The target is the tyrosine-protein phosphatase domain of phosphatidylglycerophosphate phosphatase PTPMT2 from Arabidopsis thaliana.

Target sequence: WWDQIDEYLLMGAVPFRKDVPRLKKLGVGGVITLNEPYETLVPSSLYSAYEMEHLVIPTRDYLFAPSIVDITLAVNFIHKNALLGKTTYVHCKAGRGRSTTVVLCYLIEHKSMTVAAAFEHVRSIRPRVLLHPSQRKVVEEFSRLQSP

Starting minibinder: QNSGDWSREEAFQYIKDKLNENVGSEEKMTESEANAIMKEAREKSGMSRSEFRALVKSVKILFDELFEEYLDDPEYAADKEILSSYIEDYLKQL

In silico complex, binder last:
Amino acid sequence: WWDQIDEYLLMGAVPFRKDVPRLKKLGVGGVITLNEPYETLVPSSLYSAYEMEHLVIPTRDYLFAPSIVDITLAVNFIHKNALLGKTTYVHCKAGRGRSTTVVLCYLIEHKSMTVAAAFEHVRSIRPRVLLHPSQRKVVEEFSRLQSP
Amino acid sequence: QNSGDWSREEAFQYIKDKLNENVGSEEKMTESEANAIMKEAREKSGMSRSEFRALVKSVKILFDELFEEYLDDPEYAADKEILSSYIEDYLKQL
């Protein structure tokens, strides 16, 4: 249900409550939730009880992408935790679209990948990832903003 | 919005949370417990049979999607089968 994308970065589906200690065992110290509330299973208080920082960026499923501002917050959250040796778990419902958008932008900024290379990296690990055109456009916009 | 009664969203959230609380537990939910959860949500919401049937189908769709990503994880194999069976049996009774 999860895949390791980079040294301090996991991505996947929405966790069940019993997955929180499993994520802690993997070294997860931060969680990014892109779900809307109706599809969220773990309250922030449970993450806090396991000493995990929780960043919530509600994004409507299908056809929608997080904003550039929200993506920047998410990428900085991943990077900050990575510098402390803490793994970040990035998820939406299925871990295929909304979370992929954030993961790609992290790879573009902090691993110096092109959009195509970042997508192929993620797809080689998690084959069912799929970007809606709006999600792809946001990733391409983010990549352009990183270019000198 | 129904005064003093649960809205559709509140009923959905109650069923989701109650089913979710038991997922991954060694002591699995019984069918009697699942039926009690459905009964409470229907009574508190005051929904018609057809409205509540649609709500329960929405809950089933959510959990089917959630478990789809856990197909190869033995932690949830029993939960997937048990919850799917309980929801389907409830829908047949309803």
């Amino acid at each position: 249900w999860w895949d390791q994308i980079d040294e301090y970065l996991l991505m996947g589906a929405v966790p069940f409550r019993k997955d929180v200690p499993r994520l802690k065992k993997l070294g997860v110290g931060g969680v990014i939730t892109l779900n809307e509330p109706y599809e969220t299973l773990v309250p922030s208080s449970l993450y806090s009880a396991y000493e995990m920082e929780h960043l919530v960026i509600p994004t409507r499923d299908y056809l929608f992408a997080p904003s550039i501002v929200d993506i920047t917050l998410a990428v900085n959250f991943i990077h900050k935790n990575a510098l402390l040796g803490k793994t970040t778990y990035v998820h939406c419902k299925a871990g295929r679209g909304r979370s992929t958008t954030v993961v790609l932008c992290y790879l573009i900024e902090h691993k110096s990948m092109t959009v195509a290379a970042a997508f192929e990296h993620v797809r080689s690990i998690r084959p069912r990832v799929l970007l809606h055109p709006s999600q792809r456009k946001v990733v391409e916009e983010f990549s352009r903003l990183q270019s000198p | 919005q129904n005064s003093g009664d649960w809205s559709r969203e509140e009923a959905f959230q109650y069923i989701k949370d109650k089913l979710n609380e038991n997922v991954g537990s060694e002591e699995k939910m019984t069918e009697s417990e699942a039926n009690a959860i459905m009964k409470e949500a229907r009574e508190k919401s005051g929904m018609s049979r057809s409205e509540f049937r649609a709500l329960v189908k929405s809950v089933k769709i959510l959990f089917d999607e959630l478990f789809e990503e856990y197909l190869d994880d033995p932690e949830y194999a029993a939960d997937k089968e048990i919850l799917s069976s309980y929801i389907e049996d409830y829908l047949k009774q309803l």

All structures and binding effects here are predicted by computer rather than measured in a laboratory.

Problem: Say we engineer E68Y into the binder's third helix, where E68 forms a salt bridge with target R128. Gain, loss or no real change in predicted binding?

Solution: No real change. Y68 hydrogen-bonds to R128 and rests against it, which may offset the lost charge pairing. The starting design remains the reference, the best so far and the basis for each new variant.

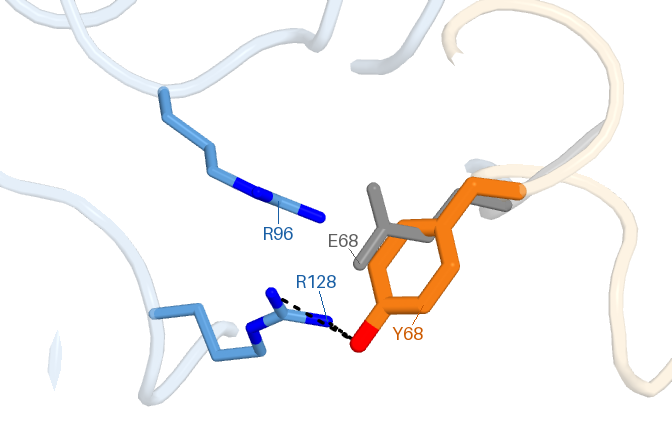
E68Y beside target R96 and R128, with the old side chain gray, the new one orange and target residues blue. Here and below, any dashes link polar atoms that lie close in one sampled model; the text counts only contacts that most of the models share.

Problem: Binder L66, in helix 3, touches target L41 and K93. Is it true that L66F binds more poorly than the reference?

Solution: No, it is predicted to bind more strongly. F66 keeps both contacts and adds target V14, F16 and E39, so the larger ring probably fills this partly hydrophobic patch better. This variant becomes the reference.

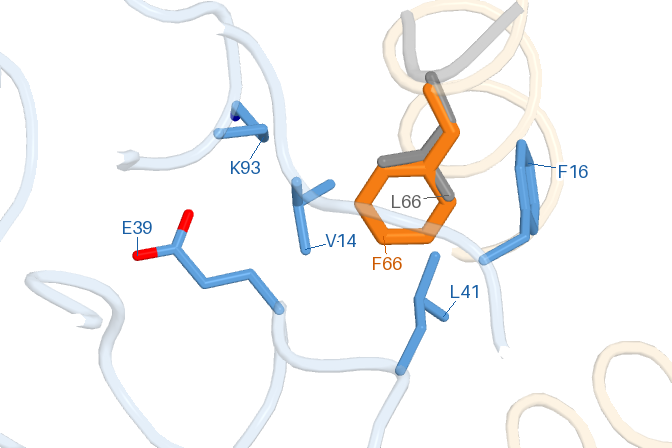
L66F among target V14, F16, E39, L41 and K93.

Problem: Binder Q13, in helix 1, grazes target P37 and Y38. Binder loop residue E69 touches target A13 and A94 and forms salt bridges with R96 and R126. What's the verdict on Q13M+E69L?

Solution: Unfavorable, with far weaker predicted binding. M13 settles against P37 and Y38, but L69 loses both salt bridges. Their loss is the likelier cause, though the swaps are not separated.

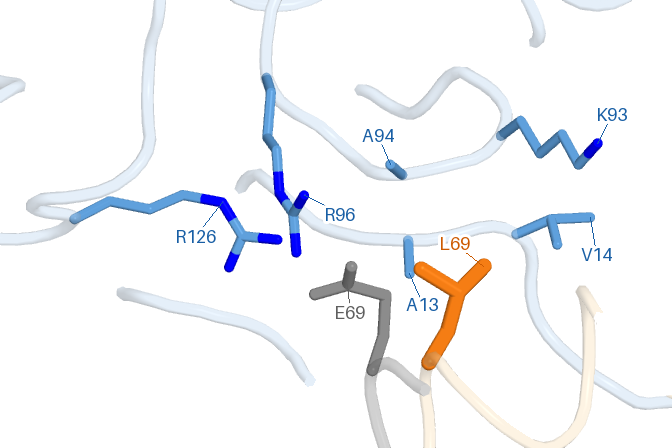
E69L near target A13, K93, A94, R96 and R126.

Problem: Beside the arginine-paired E69, binder loop residue Y70 touches target W1, F16 and D19 and hydrogen-bonds to D19. Is E69Q+Y70F a help, a hindrance or neither?

Solution: A predicted hindrance. Both residues keep their packing, but the salt bridges and the D19 hydrogen bond disappear. Similar shape without the charge and hydroxyl seems insufficient.

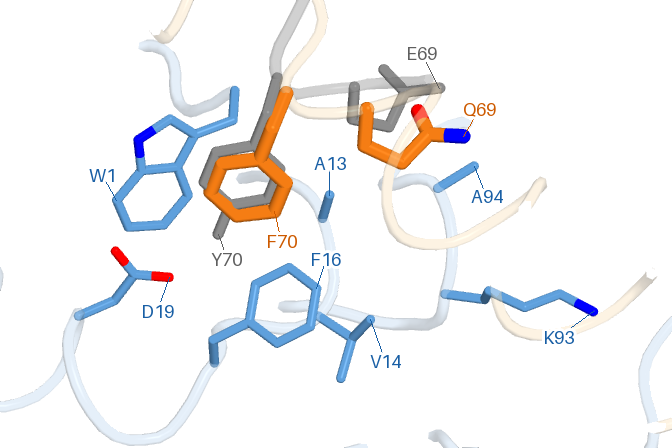
E69Q+Y70F near target W1, A13, F16, D19 and A94.

Problem: Binder loop residue V23 leans on target F16, and binder E68 pairs with target R128. Would one expect V23Y+E68F to bind less well than the reference?

Solution: Yes, weaker binding is expected. Y23 only brushes target F16 and K18, and F68 hardly reaches target R96. Neither ring appears to replace the contact given up.

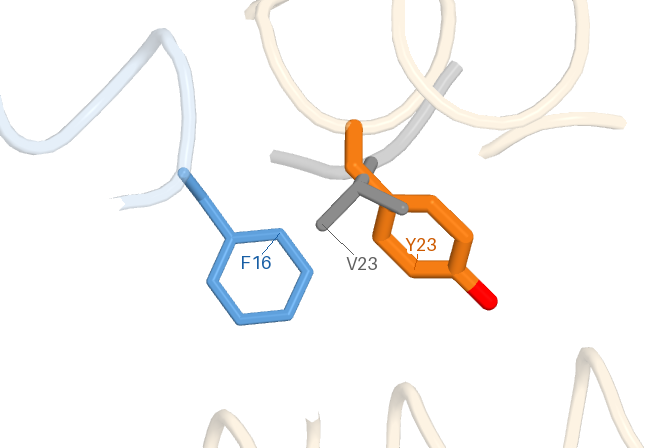
V23Y beside target F16.

Problem: Suppose we put Y70P into the binder, replacing the tyrosine that meets target W1, F16 and D19. Gain, loss or no real change?

Solution: A large predicted loss. P70 retains only the F16 contact. Proline is short, cannot donate a hydrogen bond to D19 and may also distort the loop.

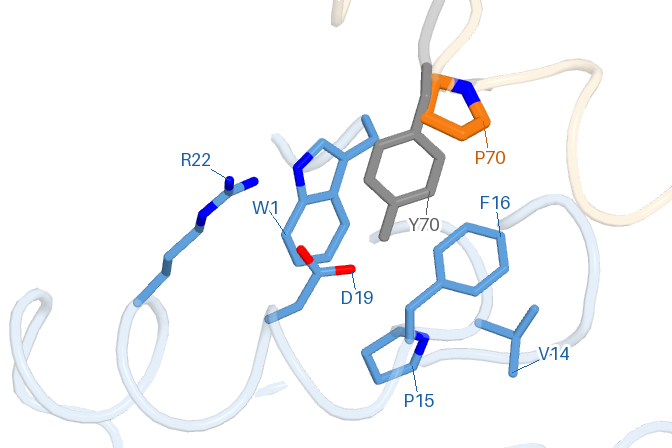
Y70P near target W1, F16 and D19.

Problem: Binder E65, in helix 3, forms a salt bridge with target K93, while binder Y70 bonds to target D19. A colleague thinks E65R+Y70D weakens binding. Does the prediction agree?

Solution: Yes, predicted binding is far weaker. The variant cannot be placed reliably, so its contacts are unknown. Repulsion is plausible, since each swap would put like charges together.

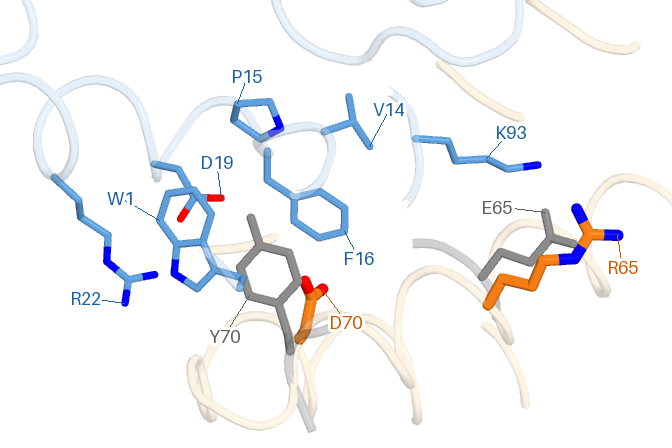
E65R+Y70D laid onto the reference's pose, near target W1, F16, D19 and K93.

Problem: Binder N20, in helix 1, touches target L41 and hydrogen-bonds to its backbone. What's the verdict on N20V?

Solution: Indifferent, with no real change predicted. V20 gives up the hydrogen bond but lies against both target F16 and L41, perhaps an even trade. The swap is not kept.

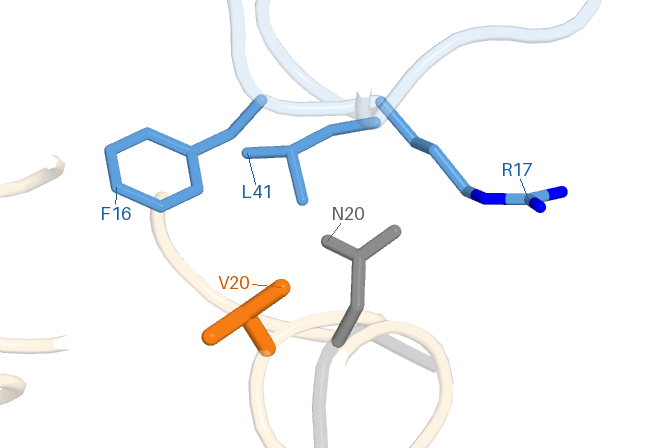
N20V beside target F16, R17 and L41.

Problem: Binder loop residue G24 skims target K18, and binder F66 contacts target V14, F16, E39, L41 and K93. Does G24Y+F66M help, hinder or do neither?

Solution: It greatly hinders modelled binding. Y24 gains packing against target R17 and K18, but M66 misses F16 and K93. Losing the ring is a likely cause, consistent with L66F, although Y24 may contribute.

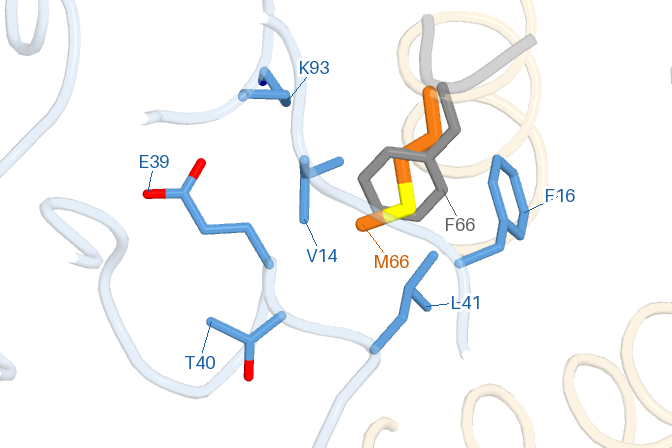
F66M among target V14, F16, E39, L41 and K93.

Problem: Binder K16, in helix 1, hydrogen-bonds to the backbone of target P37, Y38 and T40 and rests on Y38. Binder F67, in helix 3, touches target F16. Should we anticipate weaker binding from K16V+F67G?

Solution: Yes, far weaker binding is predicted, and no dependable pose emerges. Valine lacks lysine's amino group, while glycine removes a ring and may loosen the helix. Either could be responsible.

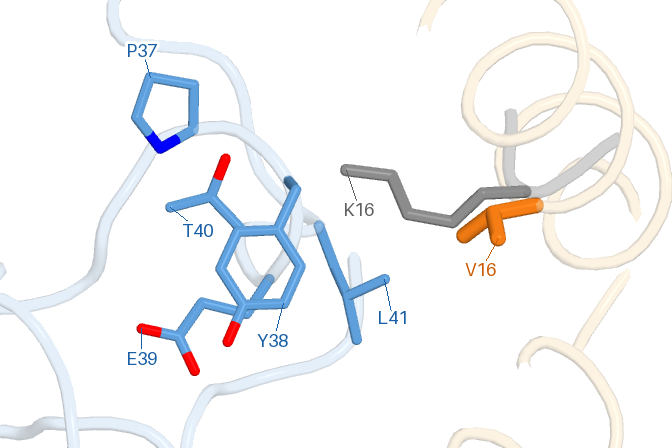
K16V laid onto the reference's pose, near target P37, Y38 and T40.

Problem: Say we make K16I alone, removing the binder lysine that bonds to target P37, Y38 and T40. Gain, loss or no real change?

Solution: A predicted loss. I16 makes only glancing contact with target L41. The lysine's reach and its hydrogen bonds to this loop probably matter.

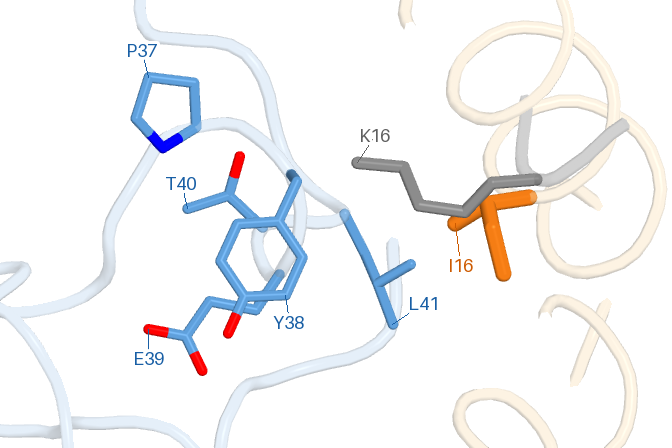
K16I beside target P37, Y38, T40 and L41.

Problem: Binder F67 touches target F16, and binder E69 pairs with target R96 and R126. Is it true that F67L+E69L binds more poorly than the reference?

Solution: Yes, far more poorly in the prediction, with a pose too uncertain for reading contacts. Every variant that neutralizes E69 has fared worse, suggesting that its charge matters, but each carries a second swap.

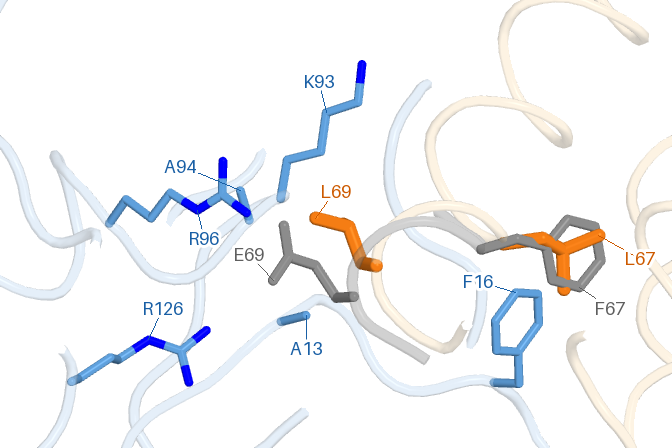
F67L+E69L with target F16, R96 and R126.

Problem: Binder N20 hydrogen-bonds to the backbone of target L41, and binder Y70 to target D19 while touching W1 and F16. What's the verdict on N20A+Y70R?

Solution: Favorable, with stronger predicted binding. A20 still touches L41. R70 keeps the W1 and F16 contacts, forms a salt bridge with D19 and hydrogen-bonds to the backbone of target V14. Arginine plausibly combines packing with a matching charge, though A20 may share the credit. This variant, which retains F66, becomes the reference.

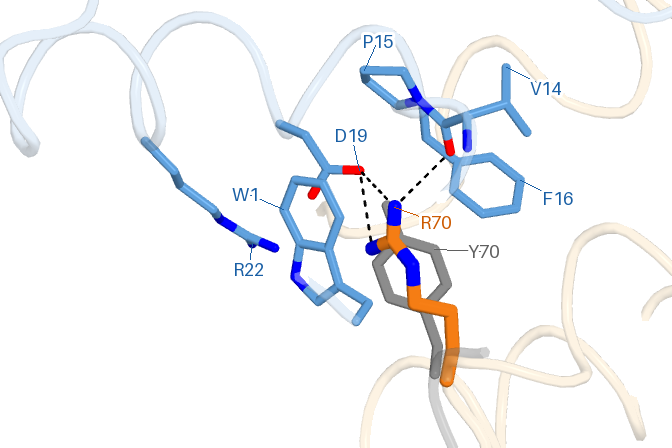
Y70R near target W1, V14, F16 and D19.

Problem: Binder K16 now touches target L41 besides bonding to P37, Y38 and T40, and binder R70 bonds to target V14 and D19. Is K16L+R70L a help, a hindrance or neither?

Solution: A major predicted hindrance. L16 still touches L41, and L70 meets target W1 and F16, but the polar bonds at both positions vanish. Hydrophobic contact apparently cannot replace them.

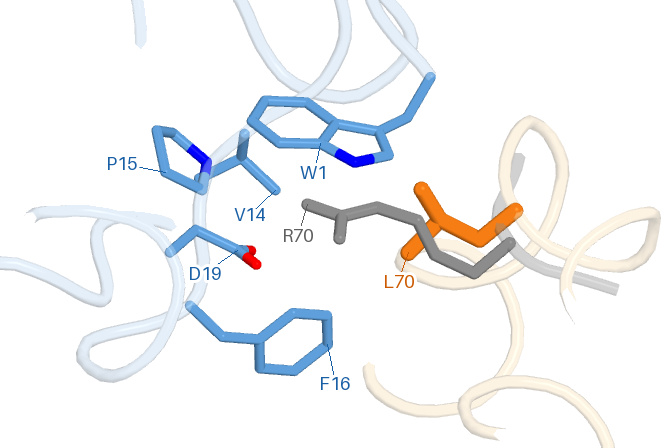
R70L near target W1, V14, F16 and D19.

Problem: Would one expect K16Y, replacing the binder lysine held by the backbone of target P37, Y38 and T40, to bind less well than the reference?

Solution: Yes, much weaker binding is expected. Y16 lies against target Y38, T40 and L41 and hydrogen-bonds to the backbone of the latter two, so its own contacts hardly explain so large a drop. Its bulk may shift the binder, as F66 loses target F16 and E68 loses target R128.

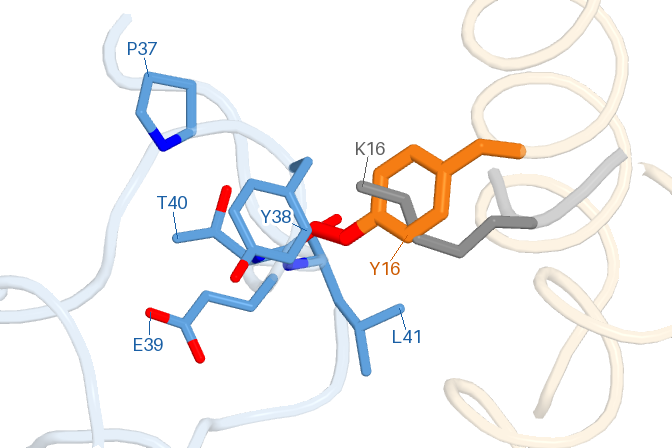
K16Y beside target P37, Y38, T40 and L41.

Problem: Suppose we introduce R70H, where the binder's arginine bonds to target V14 and D19. Gain, loss or no real change?

Solution: A computed loss. H70 still rests on target W1 and F16 but makes neither bond, probably because histidine is shorter and mostly uncharged.

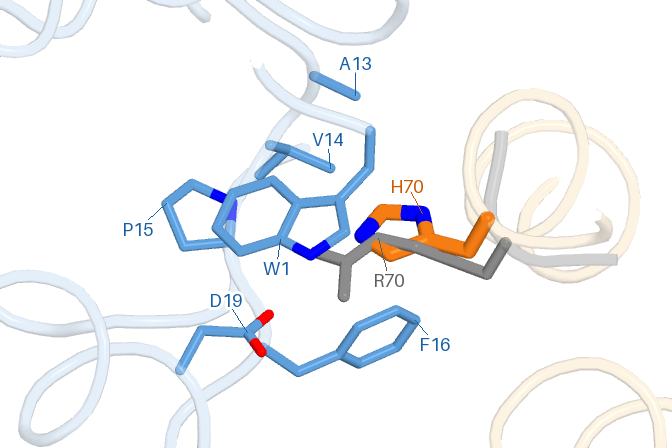
R70H near target W1, V14, F16 and D19.

Problem: Binder K16 still bonds to target P37, Y38 and T40. With A20 and R70 in place, is it true that K16I binds more poorly than the reference?

Solution: Yes, predicted binding is weaker. I16 scarcely reaches target Y38 and L41. The same result in two backgrounds supports a role for the lysine's hydrogen bonds.

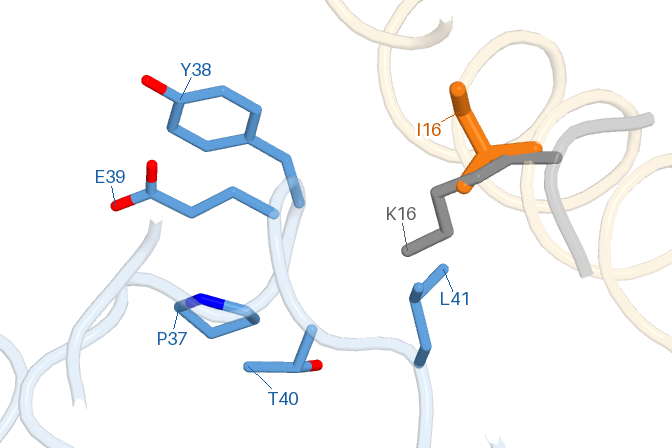
K16I near target P37, Y38, T40 and L41.

The best design overall carries N20A+L66F+Y70R and is predicted to bind far better than the start, with a confidently modelled interface.

Final sequence: QNSGDWSREEAFQYIKDKLAENVGSEEKMTESEANAIMKEAREKSGMSRSEFRALVKSVKILFDEFFEERLDDPEYAADKEILSSYIEDYLKQL

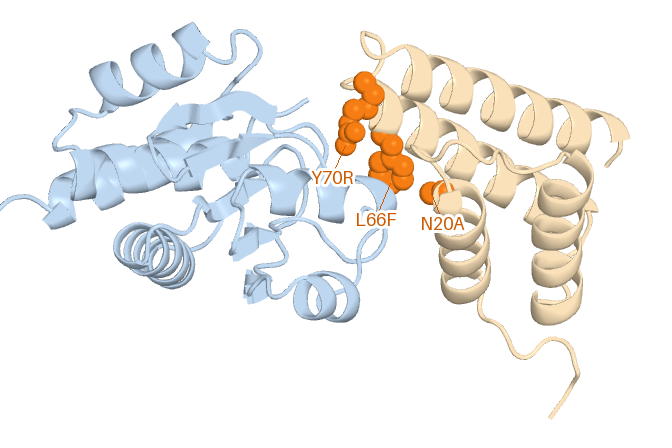
The final complex, with the target pale blue, the binder pale orange and the side chains from N20A+L66F+Y70R as orange spheres.

Against this target, the predictions favor aromatic packing surrounded by well-placed charges. Binder position 66 does best with phenylalanine against target V14, F16 and L41. Position 16 favors lysine, bonding to the backbone of target P37, Y38 and T40. Position 70 favors a side chain that both lies against target W1 and F16 and bonds to D19, as tyrosine does and as arginine does in the best design. Glutamate at 69, facing target R96, R126 and R128, also looks worth keeping, though that evidence comes from paired swaps.

Binder position 20 accepts small nonpolar residues, and 68 tolerates tyrosine. The predictions disfavor trading the polar bonds at 16, 69 or 70 for packing alone, putting tyrosine at 16 or removing the ring at 66. Like charges facing target D19 and K93 are probably best avoided too.